The binder covers a mostly helical, strongly acidic surface of UPF0122 protein SAMN03080599_00466 from Acidaminobacter, where glutamates surround a small hydrophobic patch. It is an antibody Fv, with VH and VL each numbered sequentially along the chain instead of by an antibody scheme. All structures here are models, and every effect on binding is predicted from them, not measured.

Target sequence: MFDKKIKLGTMFEFYGQLLTEKQQEILEDYCILDLSFGEISEELGISRQAVYDTIKRAEKQLDQYEDKLGMAARFEQREKAIRHLVDGMREIDVKISEEAEASELHERISELIREASDILE

Starting design: VH: EVKLLESGPGLVQPSQTLSLTCTVSGFSLTISRISWVRQPPGKGLEWIAAISFNYSTEYNSALKSRLSINRDTSKSQVFLKMNSLQTEDTAIYFCTRSWQKRPPAYWGPGTMVTVSS VL: DIQMTQSPPSLSASLGDKVTITCQASQDVSNRLAWYQQKPGKAPRQLIRYASTLRLGTPSRFSGSGSGRDFSFSISNVASEDIASYYCLQAGSPNTFGAGTKLEIK

Co-folded model of the target and the binder:
Amino acid sequence: MFDKKIKLGTMFEFYGQLLTEKQQEILEDYCILDLSFGEISEELGISRQAVYDTIKRAEKQLDQYEDKLGMAARFEQREKAIRHLVDGMREIDVKISEEAEASELHERISELIREASDILE
Amino acid sequence: EVKLLESGPGLVQPSQTLSLTCTVSGFSLTISRISWVRQPPGKGLEWIAAISFNYSTEYNSALKSRLSINRDTSKSQVFLKMNSLQTEDTAIYFCTRSWQKRPPAYWGPGTMVTVSS
Amino acid sequence: DIQMTQSPPSLSASLGDKVTITCQASQDVSNRLAWYQQKPGKAPRQLIRYASTLRLGTPSRFSGSGSGRDFSFSISNVASEDIASYYCLQAGSPNTFGAGTKLEIK
């Protein structure tokens, strides 16, 4: 289970540009390149404790940014709304393939597609 | 154990549409930027398109009108379409992974696309 | 777009030589510059990132330097396994590659 690392990577995508260059290097190695603390230590020439301390400090800073800004939470809410519309369109598409009253179902599908397109832009 | 693997049609004819797939493993598309880079035979590397974790897309300006990049996170796949193929589009196409616009550290092995009558 | 001027386009060196390749950016790219090695038929391999940081597994005879617009890449004590093409890449918007340098051993 790597939920904690994925969460850190997600916060890093939203707020990583607000971190110092050194923090960004270490987090890229950890979250994106999937390097161990020992591998990061070897590559960057710093102690394993320094790697750990940097990651923990950055994680705290990223959490504080999300607490204040909520960008990841808002993105997730919008993603859920889009997926809800897509799921609705799929349900209608299934109903069309079952050969009910096709003209009415086509009209409803077109309306949902327009709504999804407007959200996506 | 980050892996990227490109797949595509190999041989296509001029004016047709190229469809390429990058299948990834060992990481989540939700925390990655995936880019496509191509290399014509005997020539240098050319960045062509990217898609970021938030569905934000970028295209090489010279190719933009012919390109579309999309992804399906449930299948761990990124898709590239290129319309109106010409013989000059013959190249090895690589997908790559990076954090945002930082230089890519992981590359797939590439897939050869030949555009010929 | 940021242009990368890489030189020379080719190099011929003897084993044990030191060789240097340069890249110049048309705009300041800070340290967002990486160097790649590509052997025939293979995908590029990142050797150096952030202008001077060696990737894990990159031999110490490779080095990079520079910041801003002017960057260099050197191989000391050139070995036969260094036969390859070398590319710089700047990580601006959009990303752009230098034209490449083909290294051959005499």

Binder residues carry a VH or VL prefix, and residues without one belong to the target. In the starting model, CDR-H3 lies across the middle of the site. VH W99 packs against F12, E13, G16, Q24, E28 and I32, while VH R97, VH A105 and VH Y106 cover the hydrophobic pair I32 and L33. VH Q100 and VH R102 make polar contacts nearby. On one side, CDR-H1 and CDR-H2 reach T10, E13, F14 and E79. On the other, CDR-L2 and the framework residue VL R49 face the acidic group of E25, E28, D29, E39, E42 and E43. Each trial is made from, and compared with, the best design so far, called the reference.

Trial 1 combines VH A105V with VL L56P, and predicted binding is weaker. Valine in CDR-H3 packs on L33 just as alanine does. The visible change is in CDR-L2, where VL L56 lies against E39, E42 and E43 and makes a backbone hydrogen bond to E43. Proline, which has no backbone NH, loses that bond and packs only on E43. This is a plausible cause, though the paired substitutions cannot be separated.

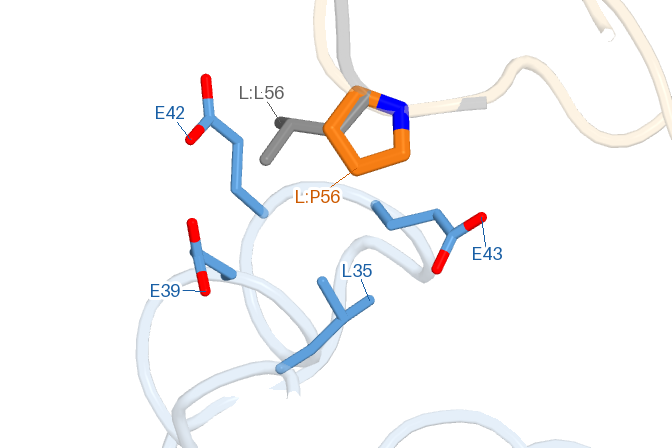
VL L56P beside L35, E39, E42 and E43, with the old side chain in gray, the new one in orange and target residues in blue. These views use one predicted model apiece and draw its polar contacts as dashes; some don't hold up in repeat predictions, and the text doesn't count them.

In trial 2, VH S32R with VL R55I is computed to be unfavorable. VH S32 in CDR-H1 only grazes E13, and the arginine replacing it packs on I32 without finding an acidic partner. In CDR-L2, isoleucine gives up the salt bridge from VL R55 to E43 and is left at the edge of contact. The pair trades a charge interaction for some packing, apparently a poor exchange on this acidic surface.

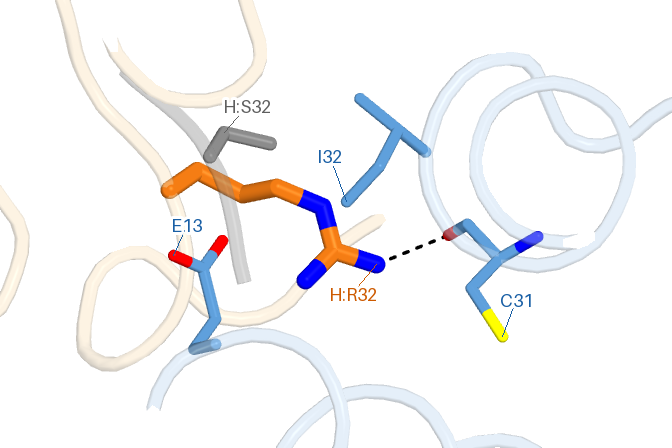
VH S32R with target residues E13, C31 and I32.

Trial 3 makes VH S32Y alone and gives a large predicted loss. The variant cannot be placed on the target with confidence, so there are no new contacts to read. Since serine makes so little contact, the likely problem is a lack of room for an aromatic ring.

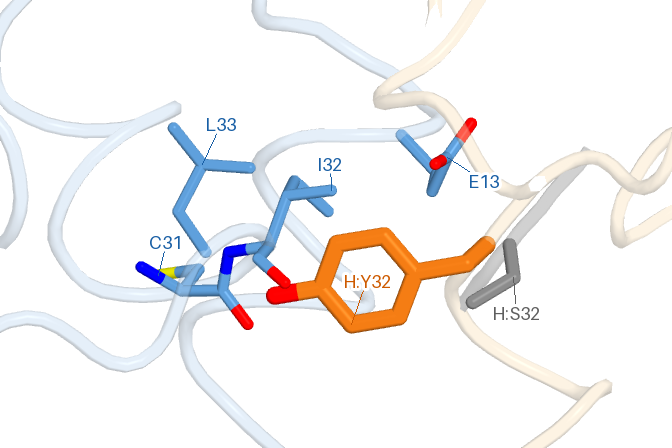
VH S32Y laid onto the earlier design's pose, near E13, C31, I32 and L33.

With VH Q100D in trial 4, predicted binding is essentially unchanged, and the reference stays. Glutamine packs on Q17 and hydrogen bonds to both Q17 and the backbone of E13. The shorter aspartate keeps only the bond to Q17, while VH Y55 gains packing on E79. This CDR-H3 position seems to tolerate another polar residue, even an acidic one.

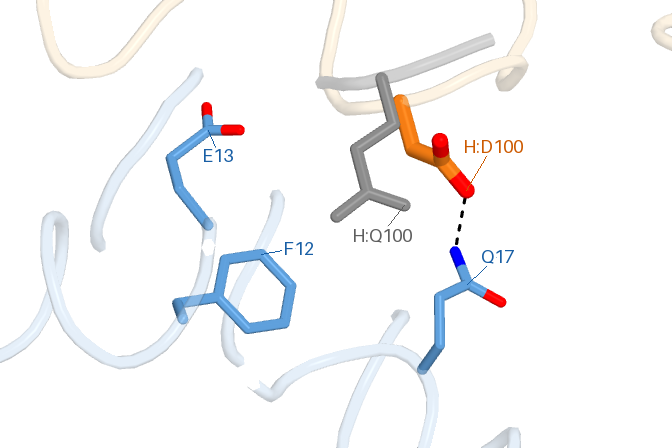
VH Q100D with target residues F12, E13 and Q17.

Trial 5 pairs VH S98N with VL L56Q, a combination expected to hurt. VH S98 in CDR-H3 makes marginal contact with I32, and asparagine makes no consistent contact at all. Glutamine at VL 56 keeps the backbone bond to E43 and the packing on E39, but no longer packs on E42 or E43. Leucine may cover the aliphatic stems of these glutamates better, although either substitution could be responsible.

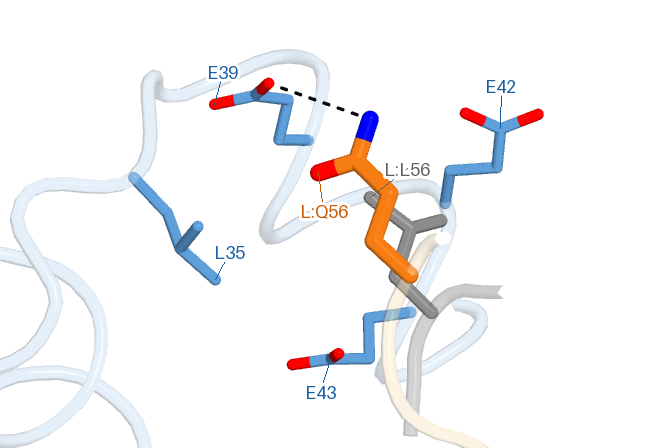
VL L56Q with target residues L35, E39, E42 and E43.

VH P103D and VL L54F, made together in trial 6, are computed to be strongly unfavorable. The original residues only brush the target, at E28 and E43 respectively, yet the variant has no reliable bound model. Aspartate removes a proline that may shape CDR-H3 and brings negative charge toward E28, while phenylalanine adds bulk to CDR-L2. Either could disturb the fit.

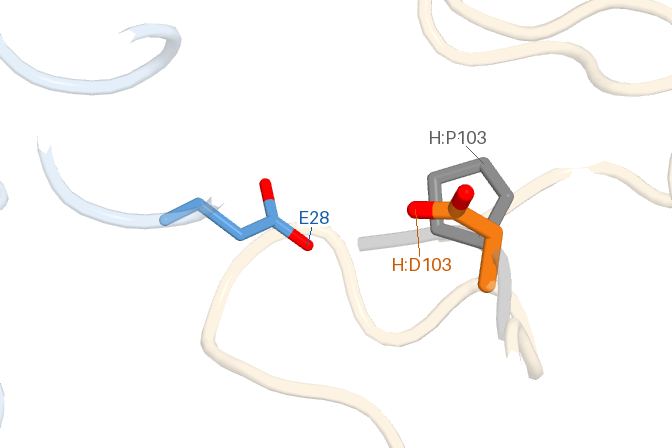
VH P103D beside target residue E28.

Trial 7 introduces VL R32Q in CDR-L1, and predicted binding is stronger. Neither arginine nor glutamine holds a persistent contact with the target, and elsewhere VH R102 loses its salt bridge to E21. The contacts do not explain the gain, which may be indirect. VL R32Q is carried forward in the new reference.

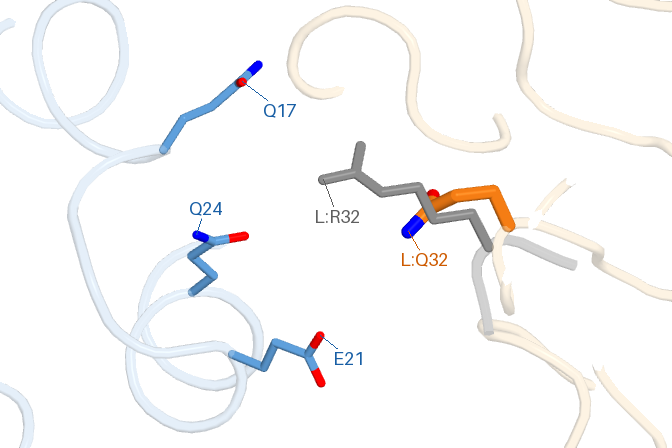
VL R32Q with target residues Q17, E21 and Q24.

In trial 8, VH Y55L with VH Q100K makes predicted binding much weaker. In the current reference, VH Y55 of CDR-H2 packs on F75, E79 and the C-terminal residues I119, L120 and E121, and hydrogen bonds to E79 and the backbone of L120. Leucine keeps only the packing on L120 and E121. Lysine at VH 100 retains the backbone bond to E13 and adds a salt bridge to its side chain, but drops the hydrogen bond to Q17.

The neighbors shift too. VH R102 gains salt bridges to E21 and E28, and VH W99 gains a hydrogen bond to E13 while losing its packing on Q17. VL R49 loses a salt bridge to E25 that it makes in this reference. Neither substitution can be blamed alone, but new charge pairs evidently do not guarantee a predicted gain.

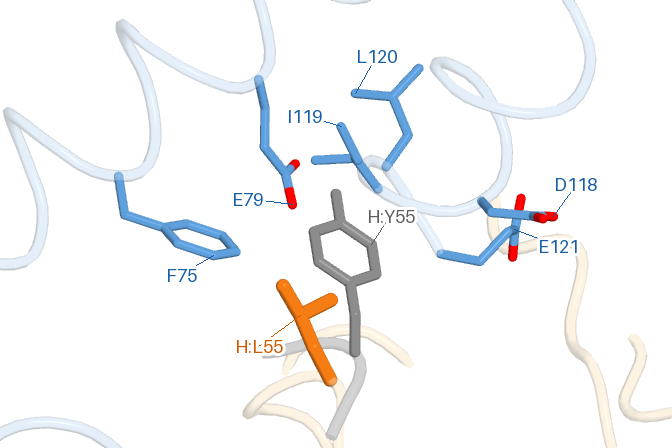
VH Y55L with target residues F75, E79, D118, I119, L120 and E121.

Trial 9 tests VL L56F, which is expected to hurt. Phenylalanine keeps leucine's packing on E39, E42 and E43 and the backbone bond to E43, but VL R49 loses its salt bridge to E25. The ring reaches no new partner, and its shape may shift how VL sits on the target.

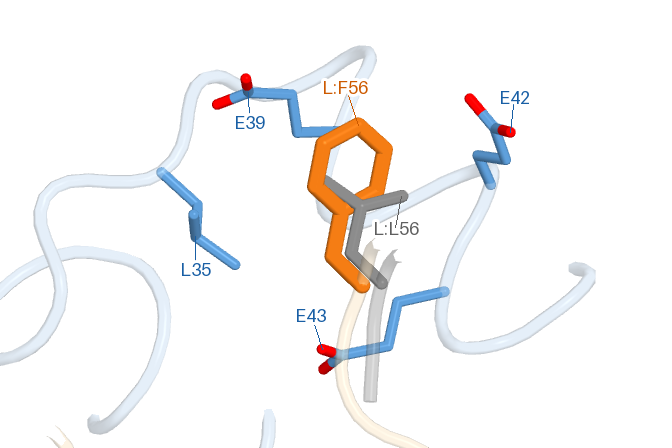
VL L56F with target residues L35, E39, E42 and E43.

For trial 10, VH W99F with VL L56T brings a large predicted loss. In the reference, the tryptophan spans F12, G16, Q17, Q24, E28 and I32. Phenylalanine keeps F12, E28 and I32 and picks up E13, but leaves G16, Q17 and Q24. Threonine at VL 56 keeps the backbone bond and adds another hydrogen bond to E43, at the cost of leucine's packing. VH Q100 also stops packing on Q17, and VL R49 loses E25. Both smaller side chains cover less surface, and both may contribute.

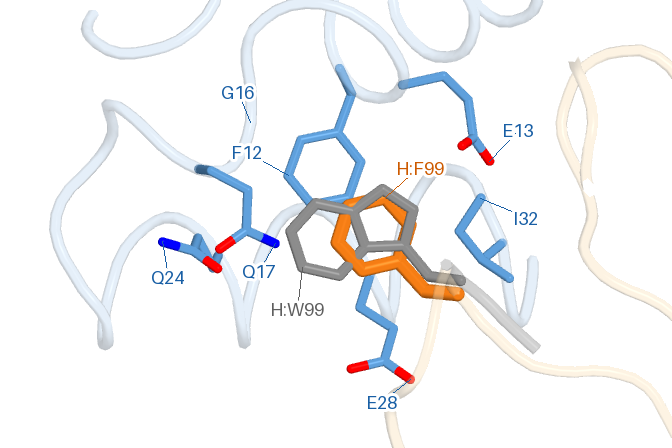
VH W99F with target residues F12, E13, G16, Q17, Q24, E28 and I32.

VL L56Y, in trial 11, is computed to be unfavorable. Tyrosine keeps leucine's contacts and extends to L35, and VL R55 gains packing on L33. Across the interface, however, VH I31 loses G9, VH F53 loses E13 and VH N54 loses F75. The larger residue may tilt the Fv, improving contact under VL at the expense of VH.

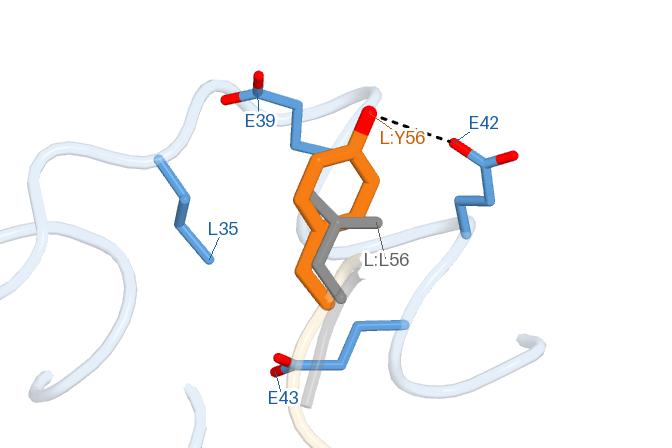
VL L56Y with target residues L35, E39, E42 and E43.

Trial 12 makes VH Y55G and yields a predicted gain. Glycine gives up the tyrosine's packing and hydrogen bonds around E79 and the C-terminus, leaving only a faint contact with E121. In CDR-H1, VH I31 exchanges T10 for I6, and VH S32 gains a backbone hydrogen bond to E13. Removing the side chain may let VH settle better against the target's N-terminal helix. The tyrosine's contacts appear dispensable, so their loss is a doubtful explanation for trial 8. VH Y55G joins the reference.

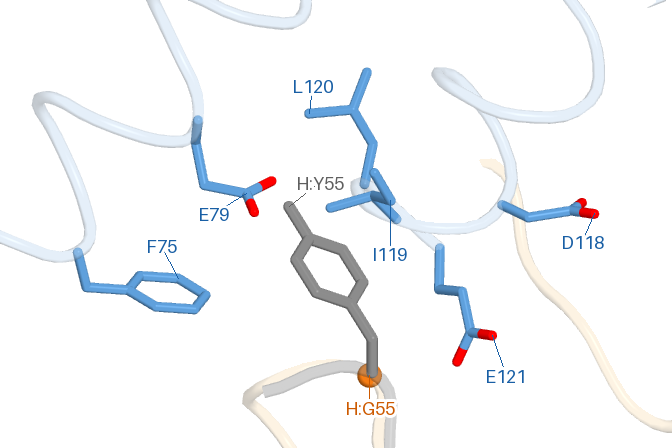
VH Y55G with target residues F75, E79, D118, I119, L120 and E121.

In trial 13, VH S32G with VL T53V is expected to help. Glycine preserves the backbone bond to E13, which needs no side chain. Valine in CDR-L2 loses the threonine's hydrogen bond to E25 and sits loosely beside E25 and L44. No new bond accounts for the result. Glycine would suit a cramped site at VH 32, but neither substitution is tested alone. Both are carried forward.

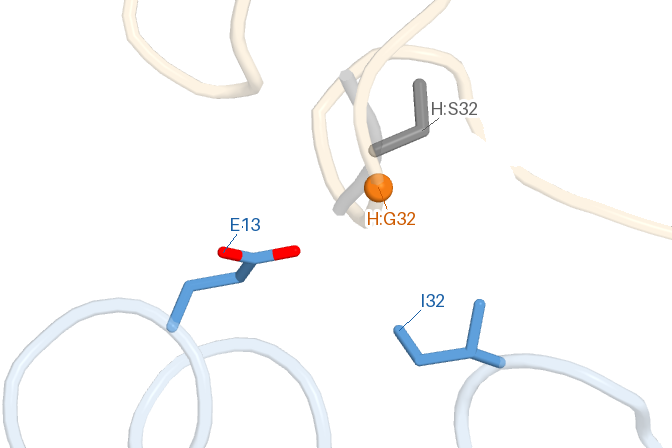
VH S32G with target residues E13 and I32.

Trial 14 combines VH R102K with VH Y106R and is computed to be about neutral, leaving the reference in place. Lysine loses the hydrogen bonds that VH R102 makes to Q17 and Q24, and only skims Q24 and E28. Arginine at VH 106 reproduces the tyrosine's packing on L33 and its bond to the L33 backbone. Both CDR-H3 positions seem to allow some variation, unless opposing effects cancel.

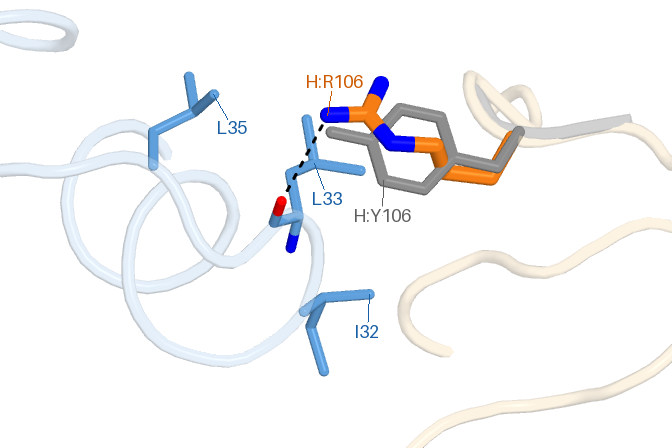
VH Y106R with target residues I32, L33 and L35.

With VH R102E in trial 15, predicted binding is far weaker, and no dependable pose emerges. Lost bonds to Q17 and Q24 seem an insufficient explanation, since the lysine variant also lacks them. More likely, the reversed charge is repelled by E28 and the surrounding glutamates.

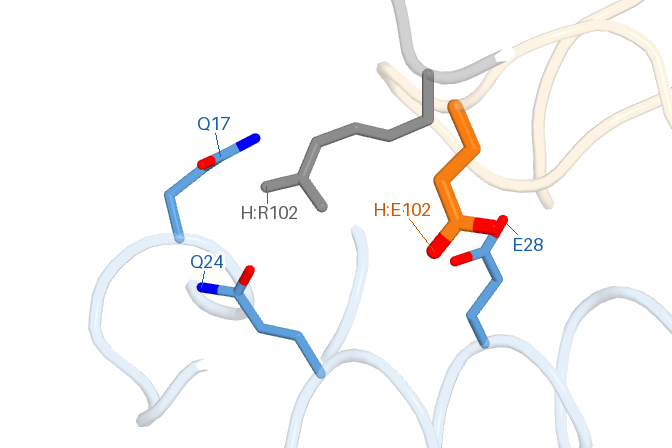
VH R102E laid onto the earlier design's pose, near Q17, Q24 and E28.

Trial 16 makes VH W99L, which is expected to hurt severely. Leucine still packs on F12, E28 and I32 but, like phenylalanine, misses G16, Q17 and Q24. Next door, VH Q100 loses its hydrogen bonds to E13 and Q17, while VH R102 gains only some packing on Q24. This single substitution suggests that the broad indole both fills the center of the site and holds its neighbor in position.

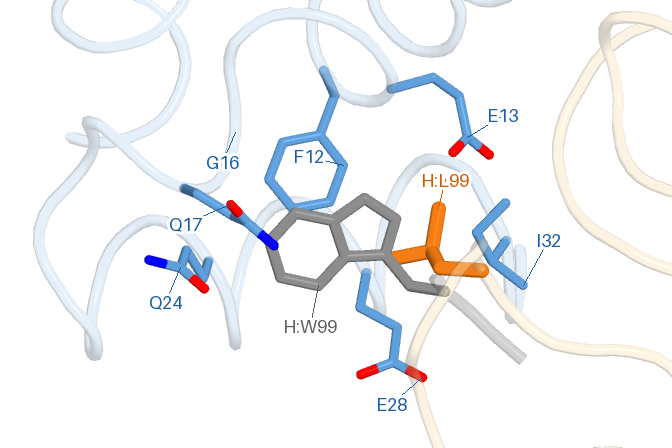
VH W99L with target residues F12, E13, G16, Q17, Q24, E28 and I32.

VH G32Q, in trial 17, produces a large predicted loss. Where glycine makes its backbone bond to E13, the glutamine variant gives no trustworthy complex. Together with the tyrosine result, this points to limited room at VH 32. Arginine does find a pose in trial 2, perhaps through its flexibility, but that variant is also predicted to bind more weakly.

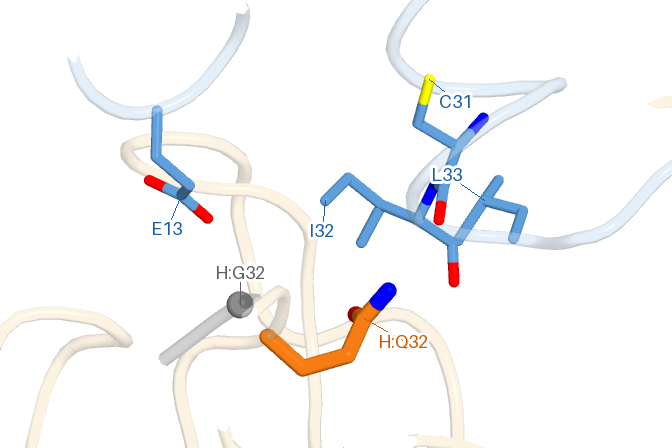
VH G32Q laid onto the earlier design's pose, near E13, C31, I32 and L33.

The best design overall comes from trial 13 and carries VH S32G, VH Y55G, VL R32Q and VL T53V. Its interface is modelled with confidence, and its predicted binding is much stronger than that of the starting design.

Final design: VH: EVKLLESGPGLVQPSQTLSLTCTVSGFSLTIGRISWVRQPPGKGLEWIAAISFNGSTEYNSALKSRLSINRDTSKSQVFLKMNSLQTEDTAIYFCTRSWQKRPPAYWGPGTMVTVSS VL: DIQMTQSPPSLSASLGDKVTITCQASQDVSNQLAWYQQKPGKAPRQLIRYASVLRLGTPSRFSGSGSGRDFSFSISNVASEDIASYYCLQAGSPNTFGAGTKLEIK

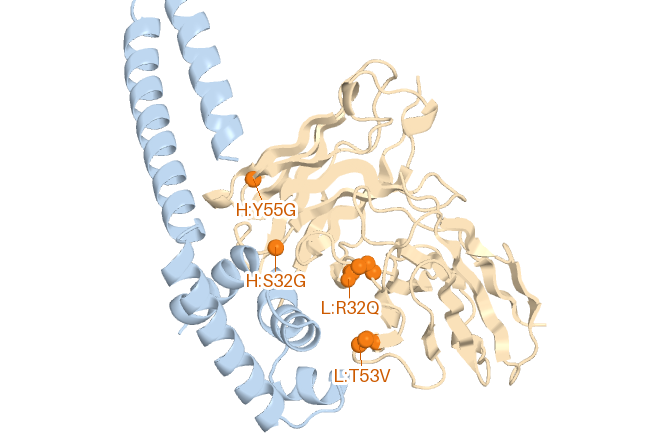
The whole final complex, with the target in pale blue, the binder in pale orange and side chains that differ from the start as orange spheres.

On this target, the predictions favor tryptophan at VH 99, spanning the surface from F12 and Q17 to E28 and I32. Around it, VH R97, VH A105 and VH Y106 cover I32 and L33, and a polar residue at VH 100 bonds to Q17. VH 102 suits a basic side chain. On the VL side, the best model keeps VL R49 paired with E28, D29 and E43, VL Y50 bonded to E28 and VL R55 paired with E43, though none is varied alone. Leucine is the preferred residue among those tried at VL 56, combining packing on E39, E42 and E43 with a backbone bond.

Elsewhere the predictions favor less side chain: a very small residue at VH 32, whose backbone meets E13, glycine over tyrosine at VH 55, and glutamine over arginine at VL 32. They argue against bulk at VH 32, aromatic rings at VL 56, a smaller residue at VH 99 and negative charge at VH 102. An added salt bridge or wider packing at one spot is no assurance of stronger predicted binding, so each substitution is best judged across the whole interface.